Student: The target is a bacterial winged helix-turn-helix domain-containing protein: MFKERREYMTELNPFKDNDPAIIQRLVFNLLNKGGKYSSADISIKLHISDPRGHIAKLRQKGVPILDEWCVSELGNRYKRYFIL

The starting binder is a nanobody, numbered sequentially rather than by an antibody scheme: QVQLVETGGGLVQAGGSLRLSCAASGRSIRNYYMAWFRQAPGTEREFVALISPNGRALYADSVKGRFVISRDNDKNMAYLQMNSLKSEDTAIYYCGARDVRRSGSAYDPSAYQYWGQGTQVTVSS

Co-folded model of the target and the binder:
């Protein structure tokens, strides 16, 4: 059971040695712990200004980031991002 | 290209069980989310379940606790075990696949690149 999570993280290590993508690593680590986060949640938690750009780069590296539509109390649609 | 073929549909009494299979060919499914959607006449194709490359699953609320999605990457197969079937589960069930690198909602059929022909499941009272 818990071996599967460790193997998943090991098999999905998207970063090579000397990869300068520090912010992408922080976003990956946040999502890989579980939970669902909007772009605003990620910005606040990590103090960064463009979470969606970093998510796009992570997807290009093969990170399996899913998203879902949500509706705010004001009726605006937004996405939450998550790794299963 | 990935070709998907569903099998295992049929007629079953309410409360019964069926197991659907989805055979993939052309490419390994190791880098794909595999999913099941279903469509009843006059409705849009609706999300049923999705399974990640590493076996983690996501279910629609309407099937949670009754259906189990699984995969076998070595055999290039995905499965849907359907238990405690209800008449509302009557539909054509489609297997879908999407590359893990694609953006888009997990629940949106348009986010999926490949589809099977579908298999009919009919649940009688």
């Amino acid at each position: 059971m818990f071996k599967e999570r460790r193997e998943y993280m090991t098999e999905l290590n998207p970063f090579k040695d000397n990869d300068p993508a520090i912010i992408q690593r922080l976003v990956f680590n946040l999502l890989n712990k579980g939970g669902k986060y909007s772009s605003a949640d990620i910005s606040i938690k990590l103090h960064i200004s463009d979470p969606r750009g970093h998510i796009a780069k992570l997807r290009q590296k093969g990170v399996p980031i899913l998203d879902e539509w949500c509706v705010s109390e004001l009726g605006n649609r937004y996405k939450r991002y998550f790794i299963l | 290209q990935v070709q998907l073929v569903e099998t295992g549909g049929g007629l079953v009494q309410a409360g019964g069980s069926l197991r659907l299979s989805c055979a993939a060919s052309g490419r390994s499914i190791r880098n794909y989310y595999m999913a099941w959607f279903r469509q009843a006449p006059g409705t849009e194709r609706e999300f049923v379940a999705l399974i990640s490359p590493n076996g983690r699953a996501l279910y629609a609320d309407s099937v949670k606790g009754r259906f189990v999605i699984s995969r076998d990457n070595d055999k290039n197969m995905a499965y849907l075990q359907m238990n405690s079937l209800k008449s509302e589960d009557t539909a054509i069930y489609y297997c879908g696949a999407r590359d893990v690198r694609r953006s888009g909602s997990a629940y949106d059929p348009s986010a999926y690149q490949y589809w099977g022909q579908g298999t009919q499941v009919t649940v009688s009272s």

Where do they meet?

Tutor: The site includes target Arg59 to Lys61 in a helix, a loop from Gly62 to Ile65, strand residues Leu66 to Glu68, Lys79 and Phe82, and terminal Leu84. Every structure and binding change here is a computational prediction, not an observation.

Student: Can I order p.Val100His without worrying about losing binding?

Tutor: Yes, predicted binding holds steady. In the binder's CDR3, Val100 rests against target Pro64, while histidine only grazes it, apparently at little cost. The starting design stays.

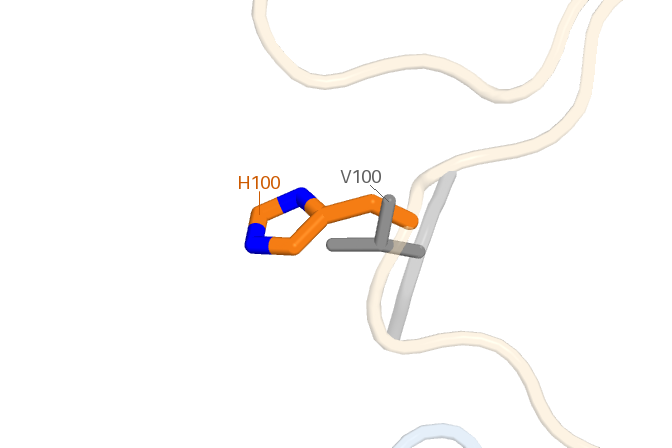
Close-up of p.Val100His, with old side chains gray, new ones orange and target residues blue, though none is near enough to draw here. Here and below, any dashes link polar atoms that lie close in one sampled model; some don't hold up in repeat predictions, and the text doesn't count them.

Student: Is p.Ser52Lys better, worse or a tie?

Tutor: Much worse, by prediction. Ser52 in CDR2 just brushes target Leu84, and the variant has no reliable placement. A long, charged lysine may not fit beside this hydrophobic patch.

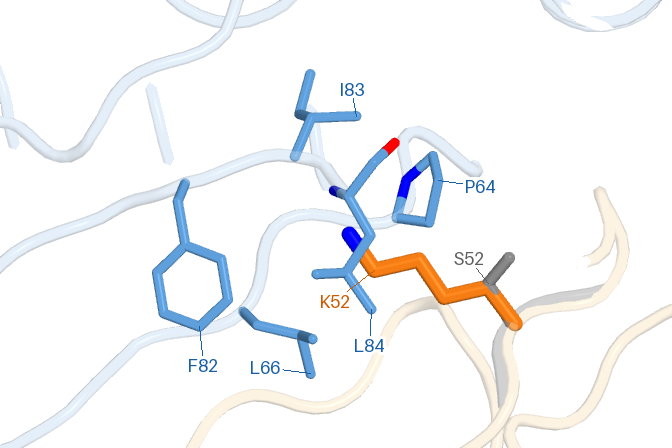
p.Ser52Lys overlaid on the earlier pose, near target Pro64, Leu66, Phe82 and Leu84.

Student: Stronger or weaker with p.Leu50Val/p.Arg101Trp/p.Ser103Glu?

Tutor: Much weaker in the model. Binder Leu50, Arg101 and Ser103 lie against target Leu66, Gly62 and Arg59 respectively. The new complex is too uncertain to show which change hurts.

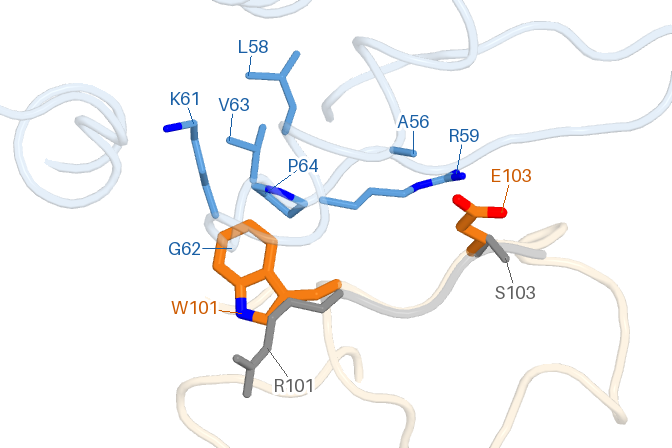
p.Arg101Trp/p.Ser103Glu overlaid on the earlier pose, near target Arg59, Gly62 and Pro64.

Student: Is p.Ser105Arg an upgrade over the best design so far?

Tutor: No, it's a predicted downgrade. Ser105 in CDR3 hydrogen-bonds through its backbone to target Asp67. Arginine might seem to suit that acid, but no dependable pose emerges; perhaps its bulk disturbs the loop.

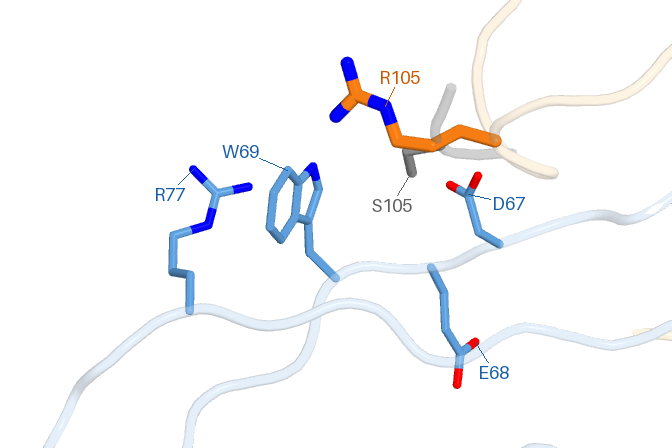
p.Ser105Arg beside target Asp67, Glu68, Trp69 and Arg77.

Student: True or false: p.Arg56Glu would cost some binding.

Tutor: False; predicted binding is retained. Arg56 in CDR2 touches target Leu84 and hydrogen-bonds to its backbone, but sits near the like-charged target Arg5. Glutamate keeps the touch and loses both bond and repulsion, which may cancel out. We keep the starting design.

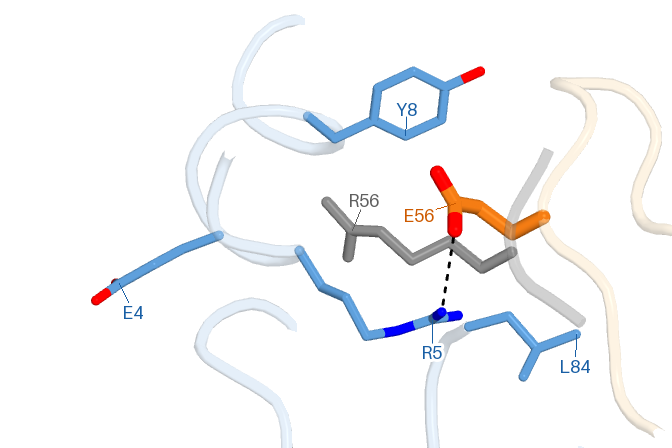
p.Arg56Glu beside target Glu4, Arg5, Tyr8 and Leu84.

Student: Can I safely order p.Leu50Phe/p.Arg56Lys/p.Arg101Gly?

Tutor: No, binding is expected to drop. The original residues contact target Leu66, Leu84 and Gly62, and the variant's position is unclear. Phenylalanine could crowd Leu66 or glycine could loosen CDR3, but neither is tested alone.

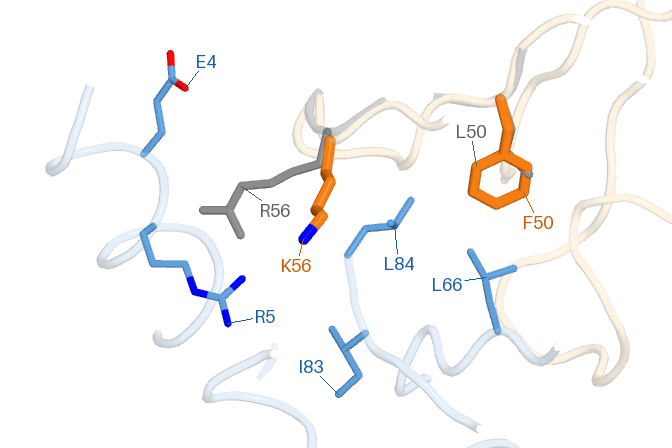
p.Arg56Lys/p.Leu50Phe overlaid on the earlier pose, near target Arg5, Leu66 and Leu84.

Student: How would you tag p.Ser28Thr/p.Ala106Trp/p.Tyr107Arg: better, worse or tie?

Tutor: Better, by prediction, so it becomes the best design so far. Binder Ala106 touches target Leu66 and pairs backbones with Asp67. Tryptophan gives up that pairing but spreads across Leu66, Glu68 and Phe82, hydrogen-bonding to Glu68. Arg107 loses the tyrosine's bond and packing with Glu68, and position 28 in CDR1 makes no lasting contact either way.

The pose also shifts: binder Val100 reaches Gly62, Arg101 moves from Gly62 to Gln60, and Ser103 leaves Arg59. The large ring covering hydrophobic surface is a plausible cause, though the three changes come together.

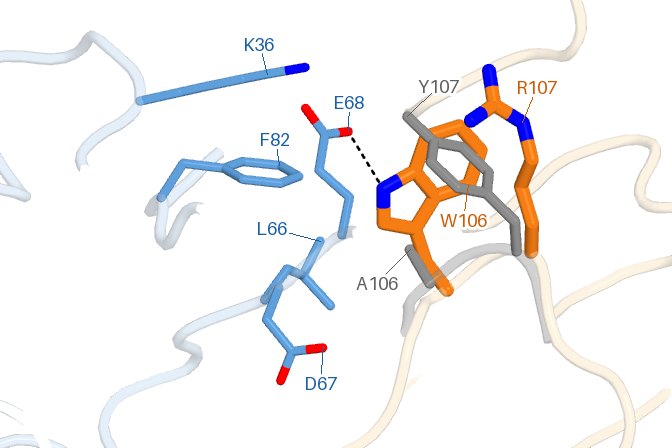
p.Ala106Trp/p.Tyr107Arg beside target Leu66, Asp67, Glu68 and Phe82.

Student: Does p.Leu50Glu/p.Arg101Leu/p.Arg102Gln bind more strongly or more weakly?

Tutor: Far more weakly, as modelled, with no trustworthy pose. Binder Leu50 now skims target Leu66 and Leu84, Arg101 lies along Arg59 and Gln60, and Arg102 grazes Arg59. Putting a charge beside leucines could be costly, as could shortening Arg101.

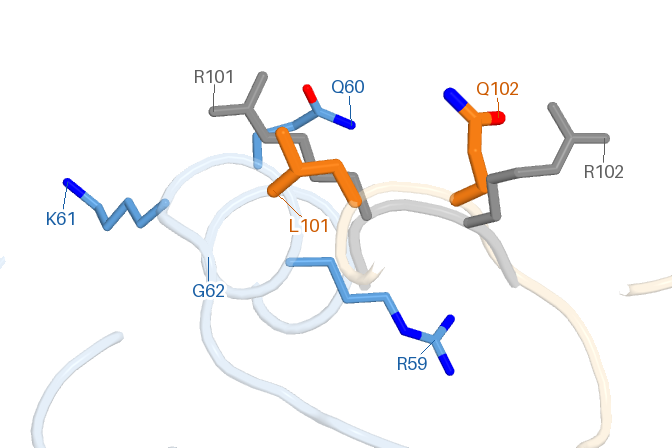
p.Arg101Leu/p.Arg102Gln overlaid on the earlier pose, near target Arg59 to Gly62.

Student: Is p.Arg56Ser/p.Asp99Asn an upgrade?

Tutor: Yes, a predicted upgrade, and both changes carry forward. Binder Arg56 by now only leans on target Leu84; serine keeps that contact and hydrogen-bonds to its backbone. Position 99 in CDR3 has no steady partner before or after, while binder Tyr33 gains a bond to the Ile65 backbone. A small polar residue may fit the target's chain end neatly, but the credit can't be divided.

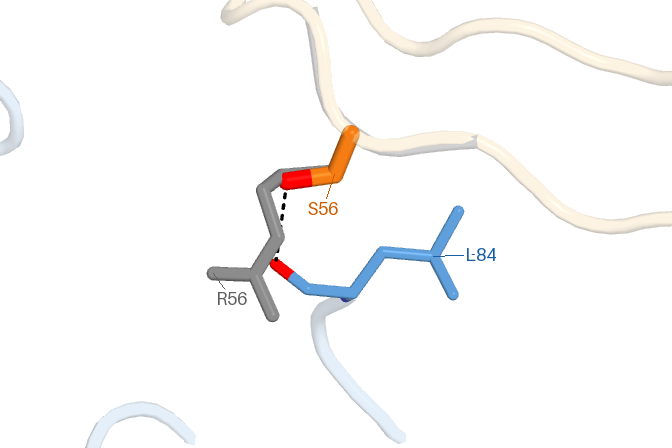
p.Arg56Ser beside target Leu84, with the old binder overlaid on the new pose.

Student: True or false: p.Tyr33Trp/p.Arg101Leu loses binding.

Tutor: True, the predicted loss is large. Tyr33 in CDR1 sits against target Pro64 and Leu66 and hydrogen-bonds to the Pro64 and Ile65 backbones. Tryptophan lacks its hydroxyl, and leucine lacks Arg101's reach along Arg59 and Gln60. With the pose unresolved, either could be responsible.

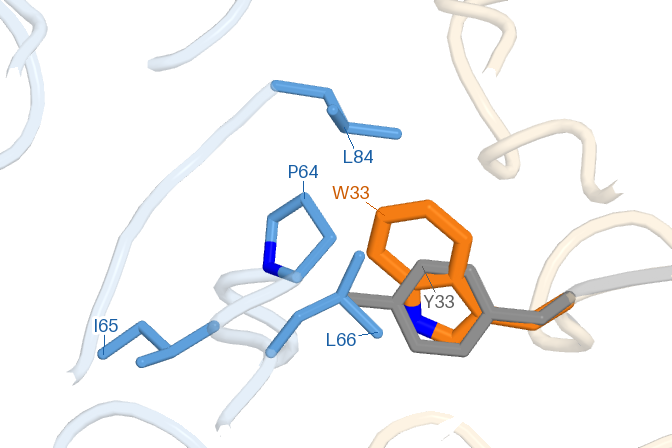
p.Tyr33Trp overlaid on the earlier pose, near target Pro64, Ile65, Leu66 and Leu84.

Student: Could I order p.Gly104Ala and expect to keep binding?

Tutor: No, predicted binding falls sharply. Gly104 in CDR3 hydrogen-bonds through its backbone to target Asp67. Alanine loses that bond and only brushes Asp67 and Lys79. The loop probably needs glycine's tiny size or backbone freedom here.

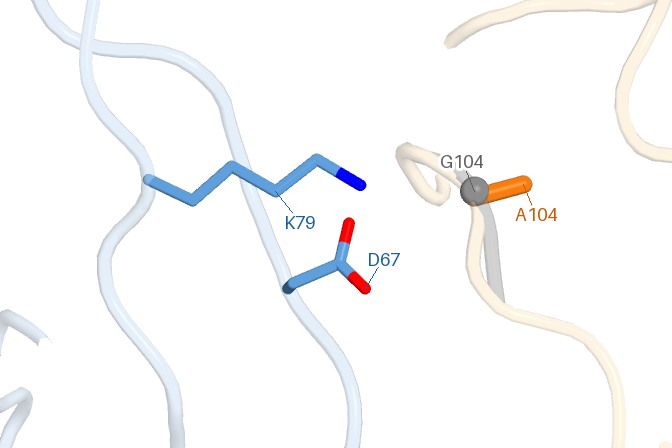
p.Gly104Ala beside target Asp67 and Lys79.

Student: Better, worse or tie for p.Tyr33Arg/p.Arg101His?

Tutor: Far worse, the model says, and it can't place the binder reliably. Arginine puts a charge where the tyrosine ring covers target Pro64 and Leu66, while histidine shortens the side chain along Arg59 and Gln60. Both could contribute.

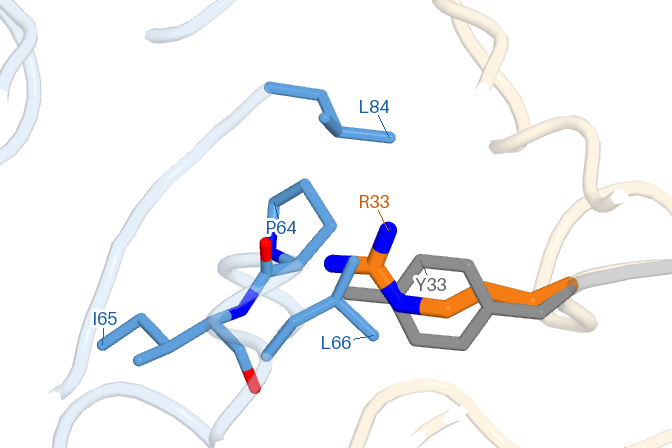
p.Tyr33Arg overlaid on the earlier pose, near target Pro64, Ile65, Leu66 and Leu84.

Student: Pick the word for p.Asn54Asp: stronger or weaker?

Tutor: Weaker, by a wide predicted margin. Asn54 in CDR2 hardly meets target Leu84, and the variant's pose is uncertain, so contacts explain little. Repulsion from the target's terminal carboxylate is one possibility.

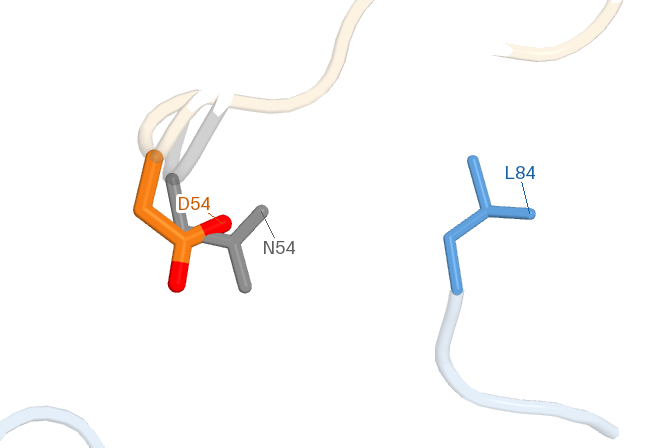
p.Asn54Asp overlaid on the earlier pose, near target Leu84.

Student: Does p.Gly104Asn/p.Ser105Lys improve on the best design so far?

Tutor: No, it's a steep predicted downgrade. Both original residues bond through their backbones to target Asp67, and the variant finds no convincing pose. As with the single changes here, larger side chains seem to disrupt a close approach.

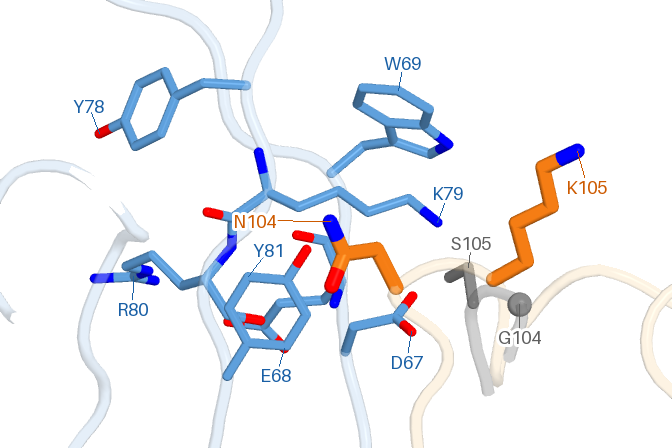
p.Gly104Asn/p.Ser105Lys overlaid on the earlier pose, near target Asp67, Glu68 and Lys79.

Student: True or false: p.Tyr33Leu/p.Asn54Asp/p.Ala111Glu gives up some binding.

Tutor: True, predicted binding is lost. Leu33 still touches target Leu66 but loses the Pro64 contact and the tyrosine's backbone bonds. Binder Asp54 settles against target Met9, and position 111 in CDR3 makes no stable contact either way. Binder Ser52 gains Pro64 and Trp106 pairs backbones with Asp67, while Ser56 loses its bond to Leu84. The drop is smaller than with Asp54 alone, so that residue's effect seems to depend on context.

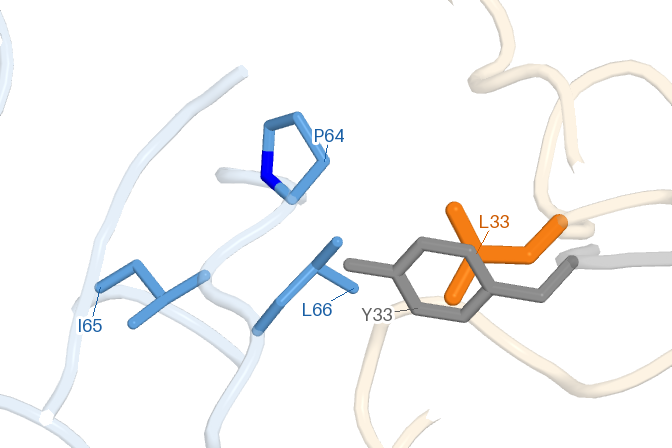
p.Tyr33Leu beside target Pro64, Ile65 and Leu66.

Student: Is p.Leu50Phe/p.Pro53Leu safe to order?

Tutor: No, binding is expected to fall heavily. In CDR2, Leu50 rests on target Leu66 and Pro53 skims Pro64. No clear pose emerges; the larger ring may crowd the interface, or losing proline may reshape the loop.

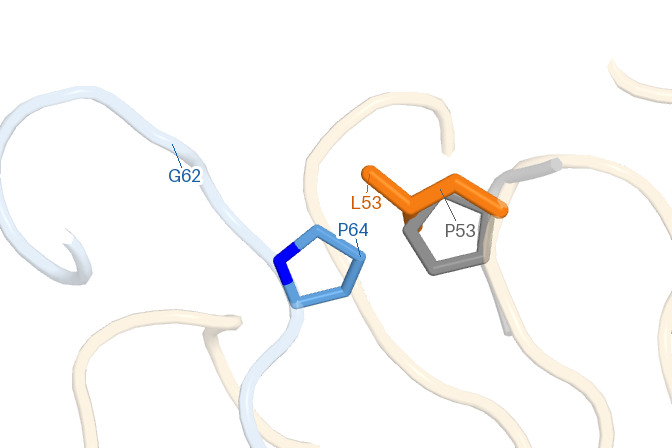
p.Pro53Leu overlaid on the earlier pose, near target Gly62 and Pro64.

Student: Which tag fits p.Tyr33Asn/p.Leu50Phe: better, worse or tie?

Tutor: Worse, greatly so in the prediction, with the binder's placement in doubt. Both original residues touch target Leu66. Asparagine is probably too short to replace tyrosine's packing and bonds, though phenylalanine may share the blame.

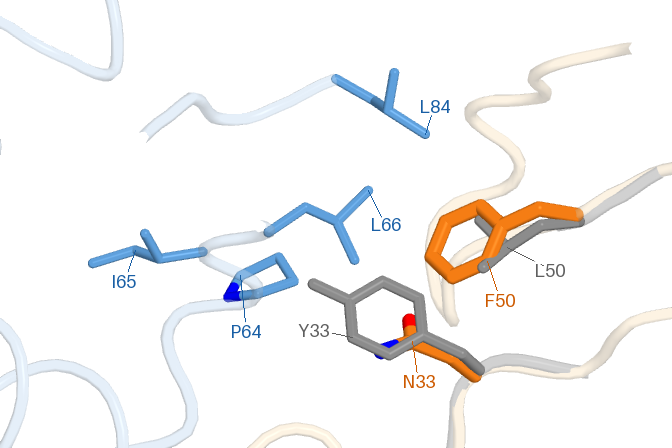
p.Tyr33Asn/p.Leu50Phe overlaid on the earlier pose, near target Pro64, Ile65, Leu66 and Leu84.

Student: Stronger or weaker for p.Leu50Lys/p.Trp106Arg?

Tutor: Much weaker, as computed, without a credible pose. Binder Leu50 and Trp106 both cover target Leu66, and the tryptophan also meets Phe82 and Glu68. Two positive charges likely suit this largely hydrophobic patch poorly, even with Glu68 nearby.

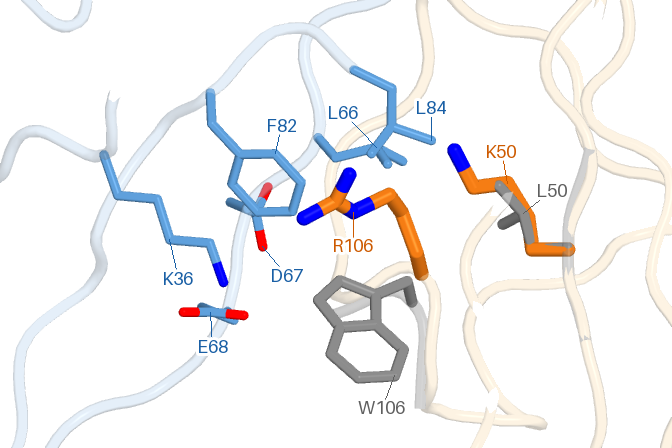
p.Trp106Arg/p.Leu50Lys overlaid on the earlier pose, near target Leu66, Glu68, Phe82 and Leu84.

Student: Is p.Arg98Leu an upgrade?

Tutor: Yes, a large predicted upgrade, and it is kept. Neither residue at this position, at the base of CDR3, holds a contact with the target. Elsewhere, binder Arg101 gains a backbone hydrogen bond to target Gln60, Gly104's bond with Asp67 becomes backbone-to-backbone, and Ser105 bonds to Asp67 through its side chain. Ser56 loses its bond to Leu84. Leucine may act indirectly, helping CDR3 settle against the target.

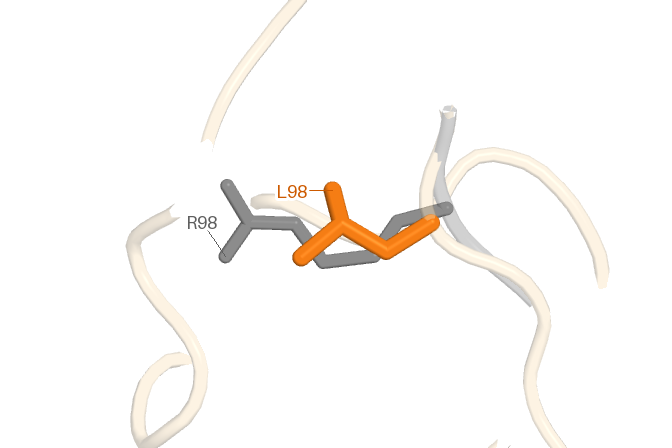
p.Arg98Leu, with no target residue near enough to draw.

Student: Which design is best overall?

Tutor: The one carrying p.Ser28Thr/p.Arg56Ser/p.Arg98Leu/p.Asp99Asn/p.Ala106Trp/p.Tyr107Arg, predicted to bind far better than the start, with a confidently modelled interface: QVQLVETGGGLVQAGGSLRLSCAASGRTIRNYYMAWFRQAPGTEREFVALISPNGSALYADSVKGRFVISRDNDKNMAYLQMNSLKSEDTAIYYCGALNVRRSGSWRDPSAYQYWGQGTQVTVSS

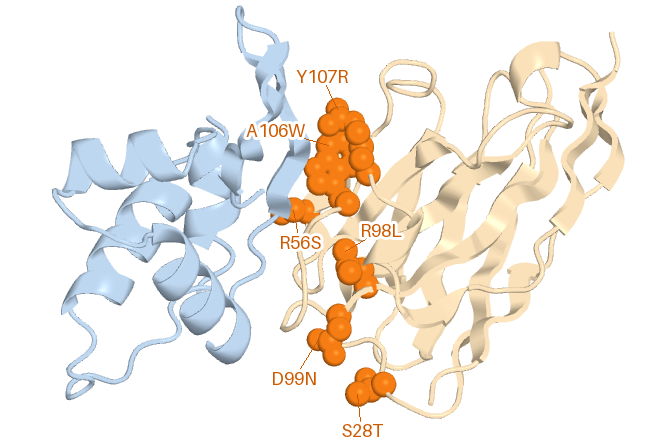
The whole final complex, target pale blue and binder pale orange, with side chains that differ from the start as orange spheres.

Student: So what does this target want from a binder?

Tutor: The predictions favor hydrophobic cover for target Pro64, Leu66 and Phe82, edged with hydrogen bonds. Binder Tyr33 supplies a ring and a hydroxyl for the Pro64 and Ile65 backbones, Leu50 meets Leu66, and Trp106 spans Leu66, Phe82 and Glu68. Small Ser56 and hydrophobic Leu58 rest against target Leu84.

They also favor small residues facing target Asp67: Gly104 for backbone pairing, and Ser105, which bonds to Asp67 and Lys79. Long, polar Arg101 follows target Arg59 and Gln60, and Arg107 ends up in a salt bridge with Glu68. Behind the interface, leucine is preferred to arginine at binder position 98.

The predictions argue against enlarging binder positions 104 and 105, or introducing Lys52 or Asp54. Every candidate replacing Tyr33, Leu50 or Arg101 also fares worse, although those changes always come in combination, so their individual costs remain uncertain.